# Mutating a nanobody against ClpS

The target is the ATP-dependent Clp protease adapter protein ClpS from an unclassified Pseudanabaena: MSTETIERTSTVRKIAPRYRVLLHNDEYNSMEHVVETLMQVVNGLTQPQAVDIMMEAHTNGCALVITCVMEHAEFYCEGLQSKGLTSTIEPES

The starting nanobody, numbered sequentially rather than by an antibody scheme: QVQLQESGGGLVQAGGSLRLSCAASGRTFSLLGMGWFRQAPGKEREFVAAVAVGSGTAYYADSVKGRFTISRDNAKNTVFLQMNSLKPEDTAVYYCAGFGTDSTKPMSNPFDYWGKGTQVTVSS

Computed backbone of the complex, before any changes:
């Protein structure tokens, strides 16, 4: 096994930990508000993606919004919460 | 705004199959999702299956996973519910339902548009 192979494996372990931003189902926020808020807070989401997130939360109780580094996850979670949505973060692994 | 019309209901023996259809008409460009609910006598209406129009992703209640399949004919704004391995407890009125860009319903139950329903009866 070459030195390069060992070094590549070690380098992967130093990547910053990632967190999952979750949206939870609720009985108060309209579908329109949820979809609009997701797109506003997570600027890269398309309408079809936001509808899928909403439908997953509707069906299974919660949905993954995005996986990212902790500082971004906290920003997204707080953004969703500021608009009245129920959002949490958890470690990816 | 959007009208939904179900068809394909009827009487079938346990273990059999039925295929329900739901045609959407009117302002169909506003639809974001279509699906099916059912209601047995004396019970609350329950979610069966739905498809997100943009992505085509399907969603199922646990009670029907592996037995029912929802699909959509994009050209005709029609969704289908293929019901296989039917059981007597699947007996209910099946309603087509939808939601669109103008929906104000909560995410816990976002469906604004409803058909009249079609009876499915599964005999033992």
């Amino acid at each position: 096994m070459s030195t390069e192979t060992i070094e590549r494996t070690s380098t992967v372990r130093k990547i910053a930990p990632r967190y999952r931003v979750l949206l939870h189902n609720d009985e108060y926020n309209s579908m329109e508000h949820v979809v609009e808020t997701l797109m506003q807070v997570v600027n890269g989401l398309t309408q079809p993606q936001a509808v899928d997130i909403m439908m997953e939360a509707h069906t299974n109780g919660c949905a993954l919004v995005i996986t990212c580094v902790m500082e971004h996850a906290e920003f997204y979670c707080e953004g969703l919460q500021s608009k009245g949505l129920t959002s949490t973060i958890e470690p990816e692994s | 705004q959007v009208q939904l019309q179900e068809s394909g209901g009827g009487l079938v023996q346990a273990g059999g199959s039925l295929r329900l259809s739901c045609a959407a008409s009117g302002r169909t460009f506003s639809l974001l999702g279509m699906g099916w609910f059912r209601q047995a006598p004396g019970k609350e209406r329950e979610f069966v299956a739905a498809v997100a129009v943009g992505s085509g992703t399907a969603y199922y209640a646990d009670s029907v996973k592996g037995r029912f399949t929802i699909s959509r004919d994009n050209a005709k704004n029609t969704v289908f519910l293929q019901m296989n391995s039917l059981k007597p407890e699947d007996t209910a009125v099946y309603y087509c339902a939808g939601f669109g860009t103008d929906s104000t319903k909560p995410m816990s139950n976002p469906f604004d548009y409803w058909g009249k329903g079609t009876q499915v009866t599964v005999s033992s």

Every structure and outcome described here comes from prediction, and no affinity was measured.

1. The first step made Y59->L in CDR2 of the starting design, and predicted affinity decreased. The tyrosine had lain against target M55, E56 and T59 while hydrogen bonding to both the side chain and backbone of target D52. Leucine kept the packing but could not make those bonds, a loss apparently not repaid by new contacts from binder F47 to target T59 and binder T57 to D52. The starting design remained the template, the best design so far and the basis for the next mutation.

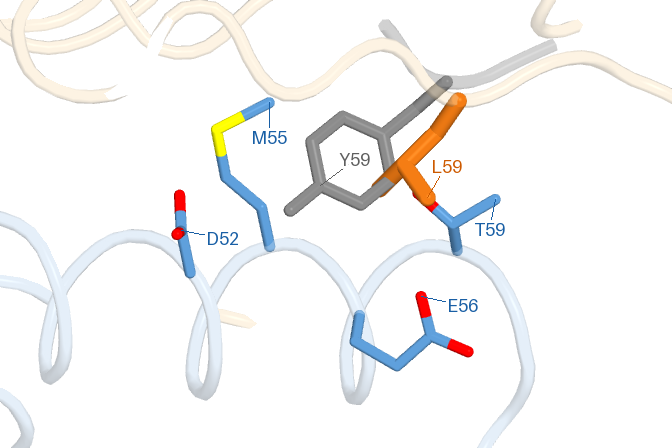
Y59->L beside target D52, M55, E56 and T59, with the old side chain gray, the new one orange and target residues blue. Here and below, any dashes link polar atoms that lie close in one sampled model; some don't hold up in repeat predictions, and the text doesn't count them.

2. A50->H, also in CDR2, was predicted to impair binding severely, and was discarded. The alanine had only grazed target M55, and the variant could not be placed reliably on the target. An imidazole ring may simply have been too large for the space beside that helix.

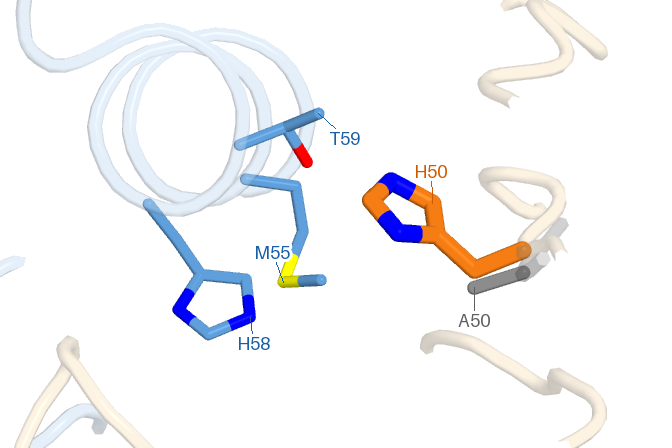
A50->H with target M55, H58 and T59.

3. With K105->Y and S108->T together in CDR3, computed binding went down. Position 105 kept its main-chain hydrogen bond to target M31. Binder S108 had hydrogen bonded to the backbone of target D26, whereas threonine merely rested against D26 and E27. That loss is the likelier cause, though the mutations were not tested separately. Neither was kept.

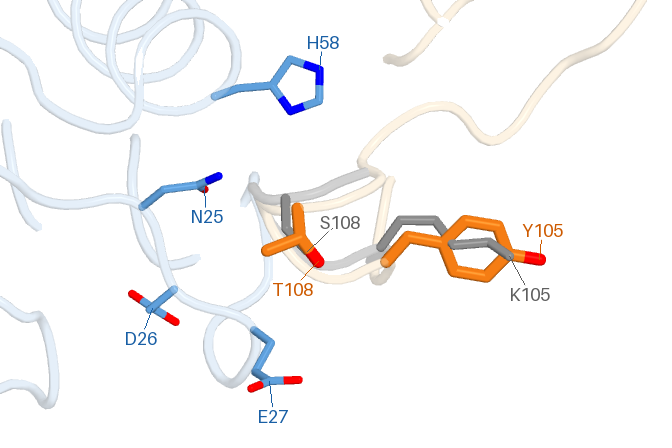
S108->T and K105->Y, shown with target N25, D26, E27 and H58.

4. G33->A in CDR1 increased predicted affinity. Neither residue made a lasting target contact, and binder F99 even lost its contact with target V51, so the contacts do not explain the gain. Alanine allows fewer backbone conformations than glycine and may have steadied the loop. This variant became the template.

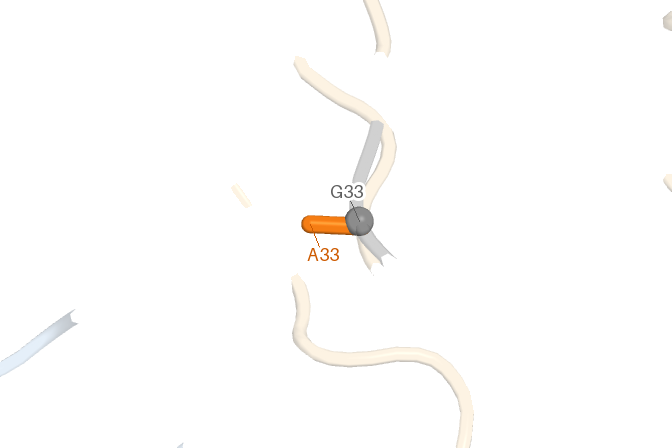
G33->A, with no target residue near enough to draw.

5. The CDR3 pair K105->T and P106->Y left predicted affinity essentially unchanged. Threonine preserved the main-chain bond to target M31, while tyrosine exchanged the proline's contact with target E27 for Y28 and N29. Binder S108 gained a backbone hydrogen bond to target H58 and binder F111 reached target M55, but binder P110 lost M31. Gains and losses seem to have cancelled, and the template stood.

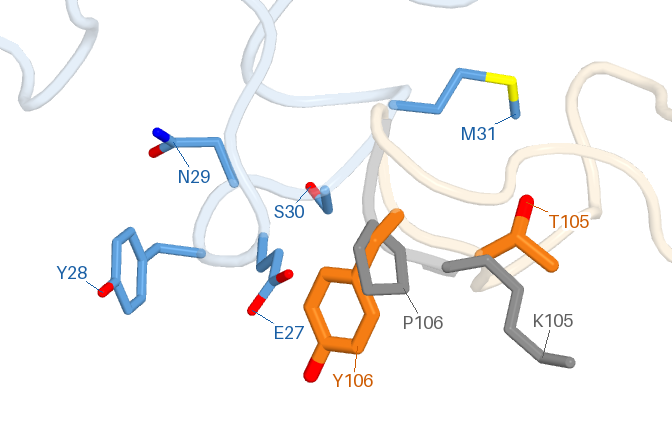
P106->Y and K105->T alongside target E27, Y28, N29, S30 and M31.

6. Predicted affinity was much lower after S103->Y and F111->L in CDR3. Binder S103 had been in marginal contact with target M31 and E32, and binder F111 with target M55 and H58. No dependable complex was obtained, so crowding by the tyrosine and loss of loop support from the phenylalanine both remain possible. The pair was dropped.

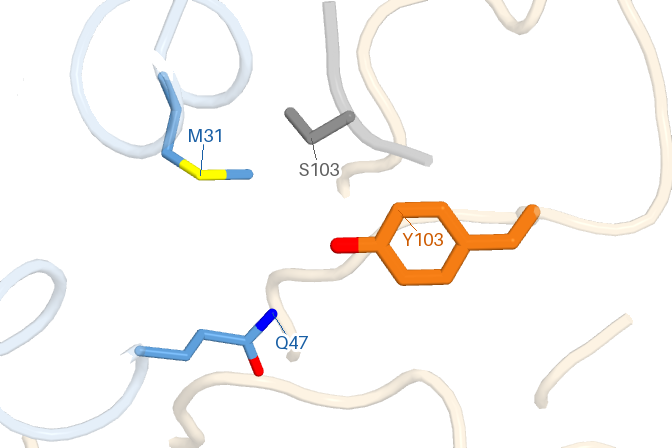
S103->Y near target M31 and Q47, with the variant superimposed on the template's pose.

7. Combining Y59->W in CDR2 with T101->V in CDR3 was predicted to boost binding. Tryptophan gave up the tyrosine's hydrogen bonds to target D52, but packed along D52, M55, E56 and T59 and hydrogen bonded to E56. Unlike leucine, it offered this helix both a broad ring and a donor. Valine, like the threonine, only skimmed target E32 and Q47, now brushing M31 too. Backbone hydrogen bonds also appeared from binder S103 to target E32, and from binder M107 and S108 to target H58. The credit cannot be divided, and both mutations entered the template.

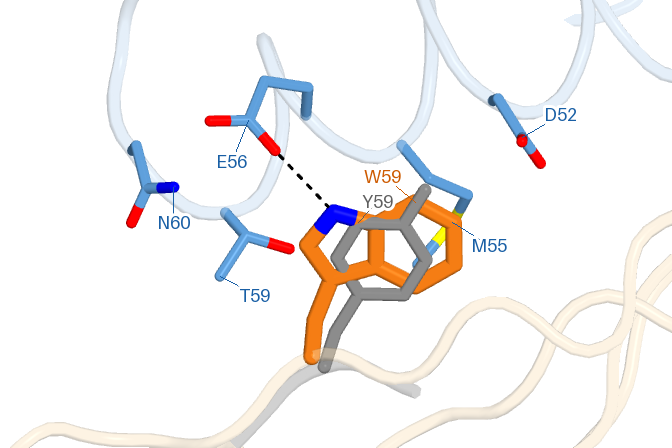
Y59->W with target D52, M55, E56, T59 and N60.

8. Computed binding went down sharply with P110->A and F111->H in CDR3. The proline had sat against target M31, M54 and H58, with the phenylalanine at the fringe of M55 and H58. In the variant both positions met target E32 instead, suggesting that the binder had shifted. The main-chain bonds from binder S103 to E32 and binder K105 to M31 vanished, as did the contact of binder M107 with target N25. The rigid proline, the phenyl ring or both probably held the loop in register, and both were retained.

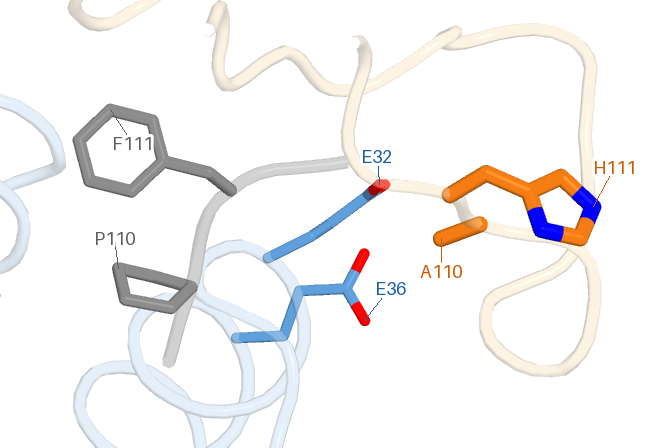
P110->A and F111->H with target E32 and E36, the template binder superimposed on the new pose.

9. On its own, the CDR3 mutation K105->V lowered predicted affinity and was not adopted. The main-chain bond to target M31 survived, and binder F99 and F111 gained contacts with target V51 and M55, respectively. The contacts therefore offer no explanation, and branching alone is a weak one, since threonine had been tolerated in step 5.

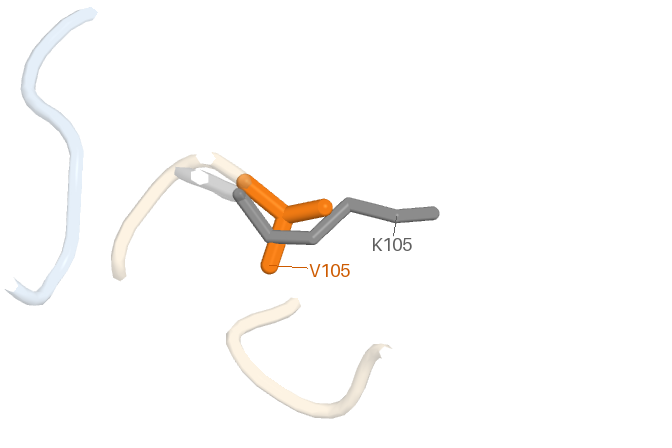
K105->V, with no target residue within drawing distance.

10. G100->D with D102->K, both in CDR3, made no appreciable difference to computed binding. Before and after, position 100 lay at the margin of target M31 and position 102 at the margin of target E32. The lysine formed no salt bridge with that glutamate, so the new charges were probably too peripheral to matter. The template was unchanged.

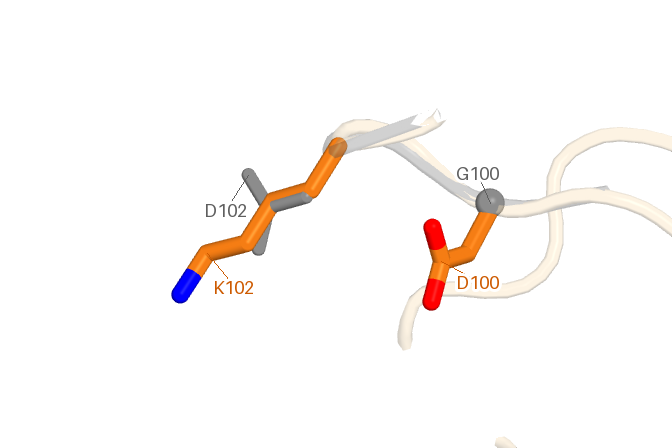
G100->D and D102->K, with no target residue close enough to show.

11. G100->Y and V101->L in CDR3 were predicted to diminish binding. Tyrosine did no more than glycine at target M31. Leucine reached target E32 and V35 more firmly than valine had, but binder S103 lost its main-chain bond to E32. The added bulk may have nudged the loop aside, and neither mutation was carried forward.

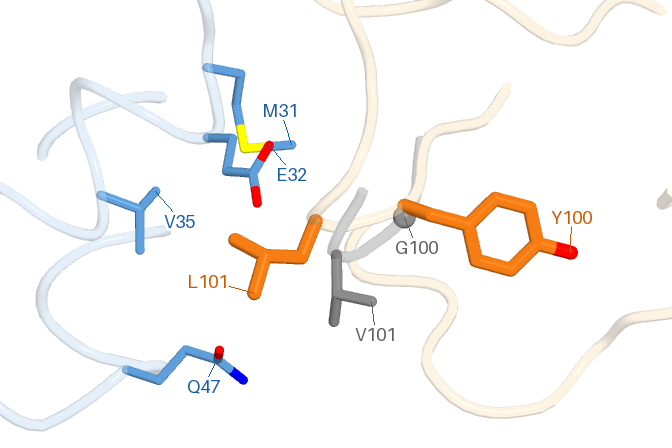
V101->L and G100->Y among target M31, E32, V35 and Q47.

12. Introducing A52->Y and T57->Y into CDR2 caused a large decrease in predicted affinity. The alanine had lightly touched target V51 and D52, and the threonine had hydrogen bonded to D52. The variant had no trustworthy binding mode and was set aside. Large rings plausibly crowded the helix and removed that bond, though either mutation could have been responsible.

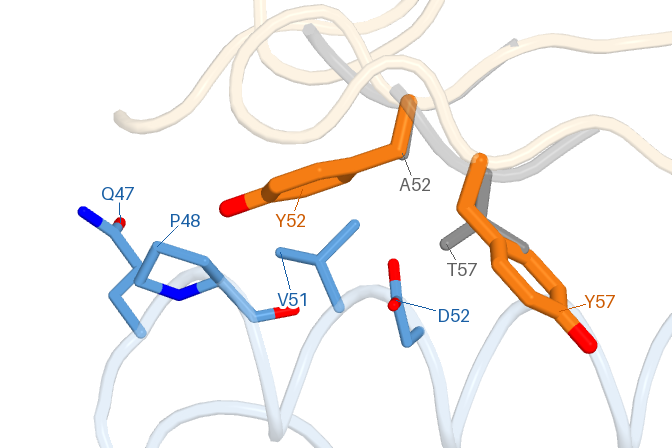
A52->Y and T57->Y with target Q47, P48, V51 and D52, the variant overlaid on the template's pose.

13. With V53->I in CDR2 and F111->Y in CDR3, predicted affinity was higher. Position 53 still made no persistent target contact, and the tyrosine stayed at the edge of target M55 and H58, as phenylalanine had. The new contact was elsewhere, between binder A33 and target M55. One or both mutations may have acted indirectly by adjusting how the loops sat together. This design became the template.

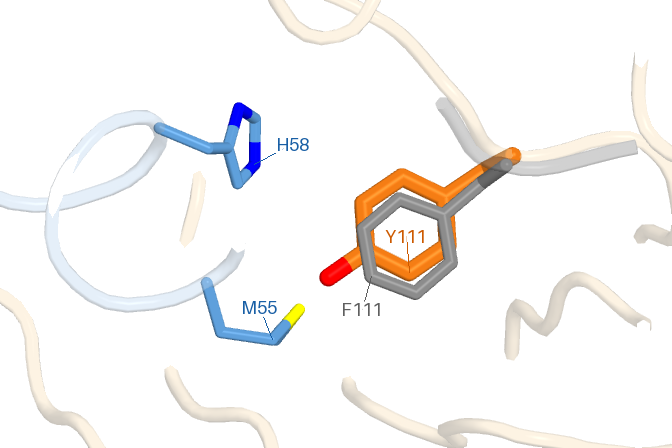
F111->Y next to target M55 and H58.

14. The CDR3 mutations F99->S and M107->Q were predicted to impair binding. Phenylalanine had covered target M31, M54 and M55, whereas serine reached only M31. Glutamine kept methionine's backbone bonds to target N29 and H58 and its contacts with N25, V34 and M54, but lost D26. Polar groups probably suited this methionine-rich surface poorly, although the cost of each is unknown. Both were rejected.

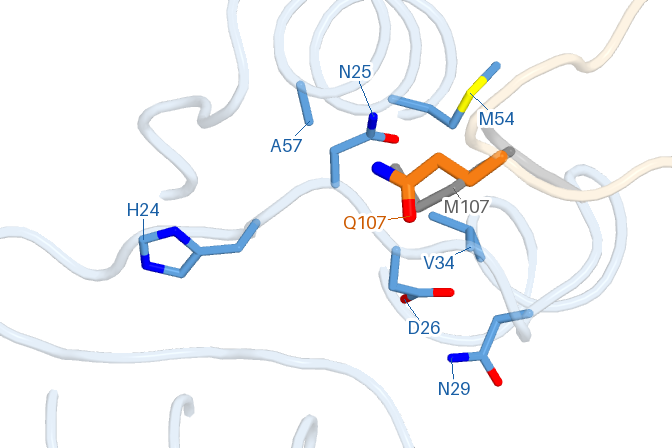
M107->Q surrounded by target H24, N25, D26, N29, V34, M54 and A57.

15. Computed binding fell steeply on making A52->K in CDR2 and S103->T in CDR3, so the template was kept. The original residues had only slight contacts, binder A52 with target V51 and D52, and binder S103 with target M31 and E32. The variant's placement was too uncertain to interpret. As in steps 6 and 12, a small residue had been enlarged close to the target, which suggests limited room at one or both positions.

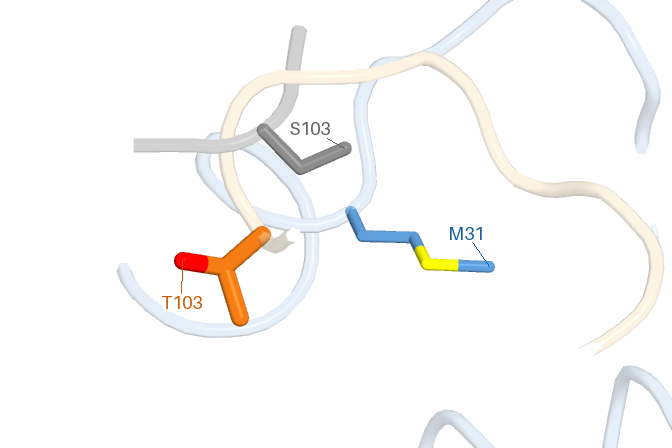
S103->T beside target M31.

16. After K105->F in CDR3, predicted affinity was about the same, and the lysine stayed. The main-chain bond to target M31 persisted, and the ring added no contact. This position appears to engage the target through its backbone, and the tolerance of an aromatic ring here points further toward S108->T as the problem in step 3.

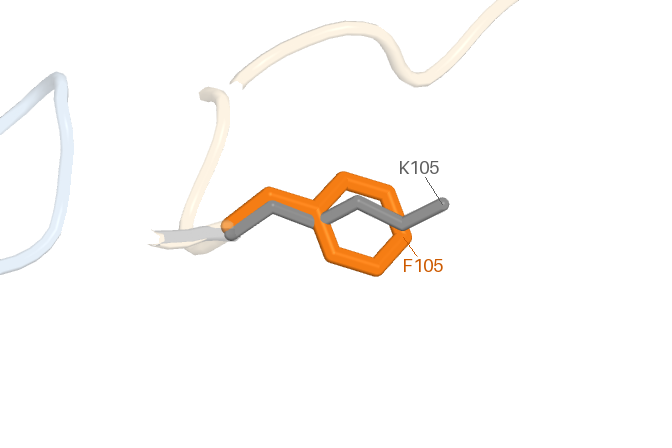
K105->F, with no target residue near enough to include.

17. W59->V in CDR2 together with P106->H in CDR3 greatly decreased predicted affinity. Valine retained only target T59, losing the tryptophan's coverage of D52, M55 and E56 and its hydrogen bond. Histidine added target Y28 and N29 to the proline's contact with E27, but binder M107 and S108 lost their bonds to target H58. New contacts from binder A52, P110 and Y111 did not compensate. Given step 1, shrinking position 59 is the likelier culprit. Neither mutation was retained.

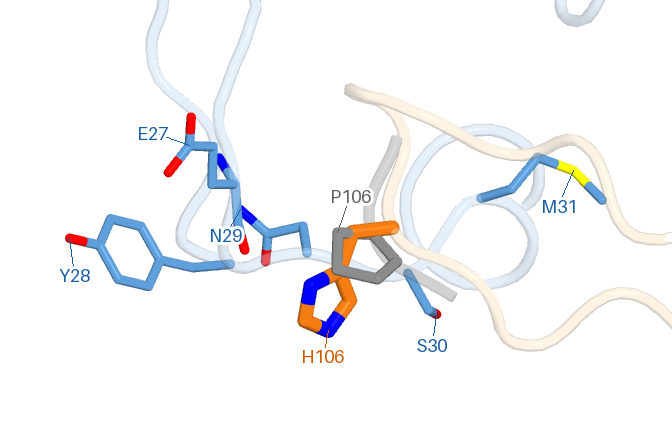
P106->H with target E27, Y28, N29, S30 and M31.

The best design was the template from step 13, carrying G33->A, V53->I, Y59->W, T101->V and F111->Y. Its predicted affinity was far higher than that of the starting design, and its interface was modelled with confidence.

Its sequence: QVQLQESGGGLVQAGGSLRLSCAASGRTFSLLAMGWFRQAPGKEREFVAAVAIGSGTAWYADSVKGRFTISRDNAKNTVFLQMNSLKPEDTAVYYCAGFGVDSTKPMSNPYDYWGKGTQVTVSS

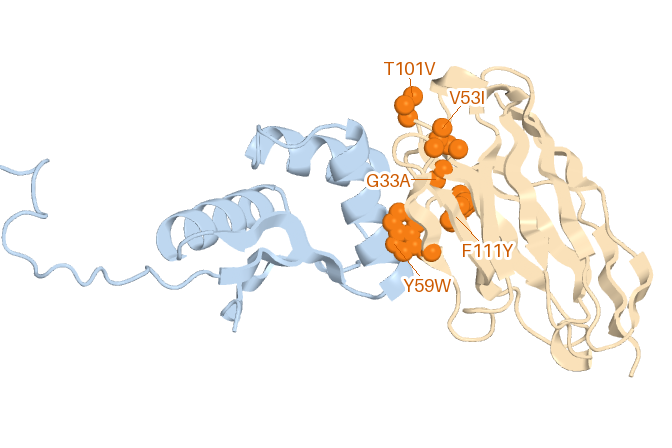
The final complex, with the target pale blue, the binder pale orange and side chains that differ from the start as orange spheres.

Against ClpS, the predictions favor nonpolar side chains over target M31, V34, V51, M54 and M55, supplied here by binder L32, A33, F99, M107 and P110. Along the target helix from D52 to T59, they favor a large aromatic hydrogen-bond donor at binder position 59, with binder S55 and T57 offering hydroxyls to D52 and F47 meeting T59. In CDR3, they favor a loop that lets K105, M107 and S108 bond through their backbones to target M31, N29, D26 and H58, with serine at 108 and phenylalanine or tyrosine at 111.

They disfavor aliphatic replacements at binder position 59, histidine at 50 and valine at 105. On the less certain evidence of paired mutations, they also argue against enlarging 52 or 103, making 99 and 107 polar, and replacing P110. Extra side-chain contacts did not reliably raise predicted affinity, particularly when backbone hydrogen bonds were lost along the way.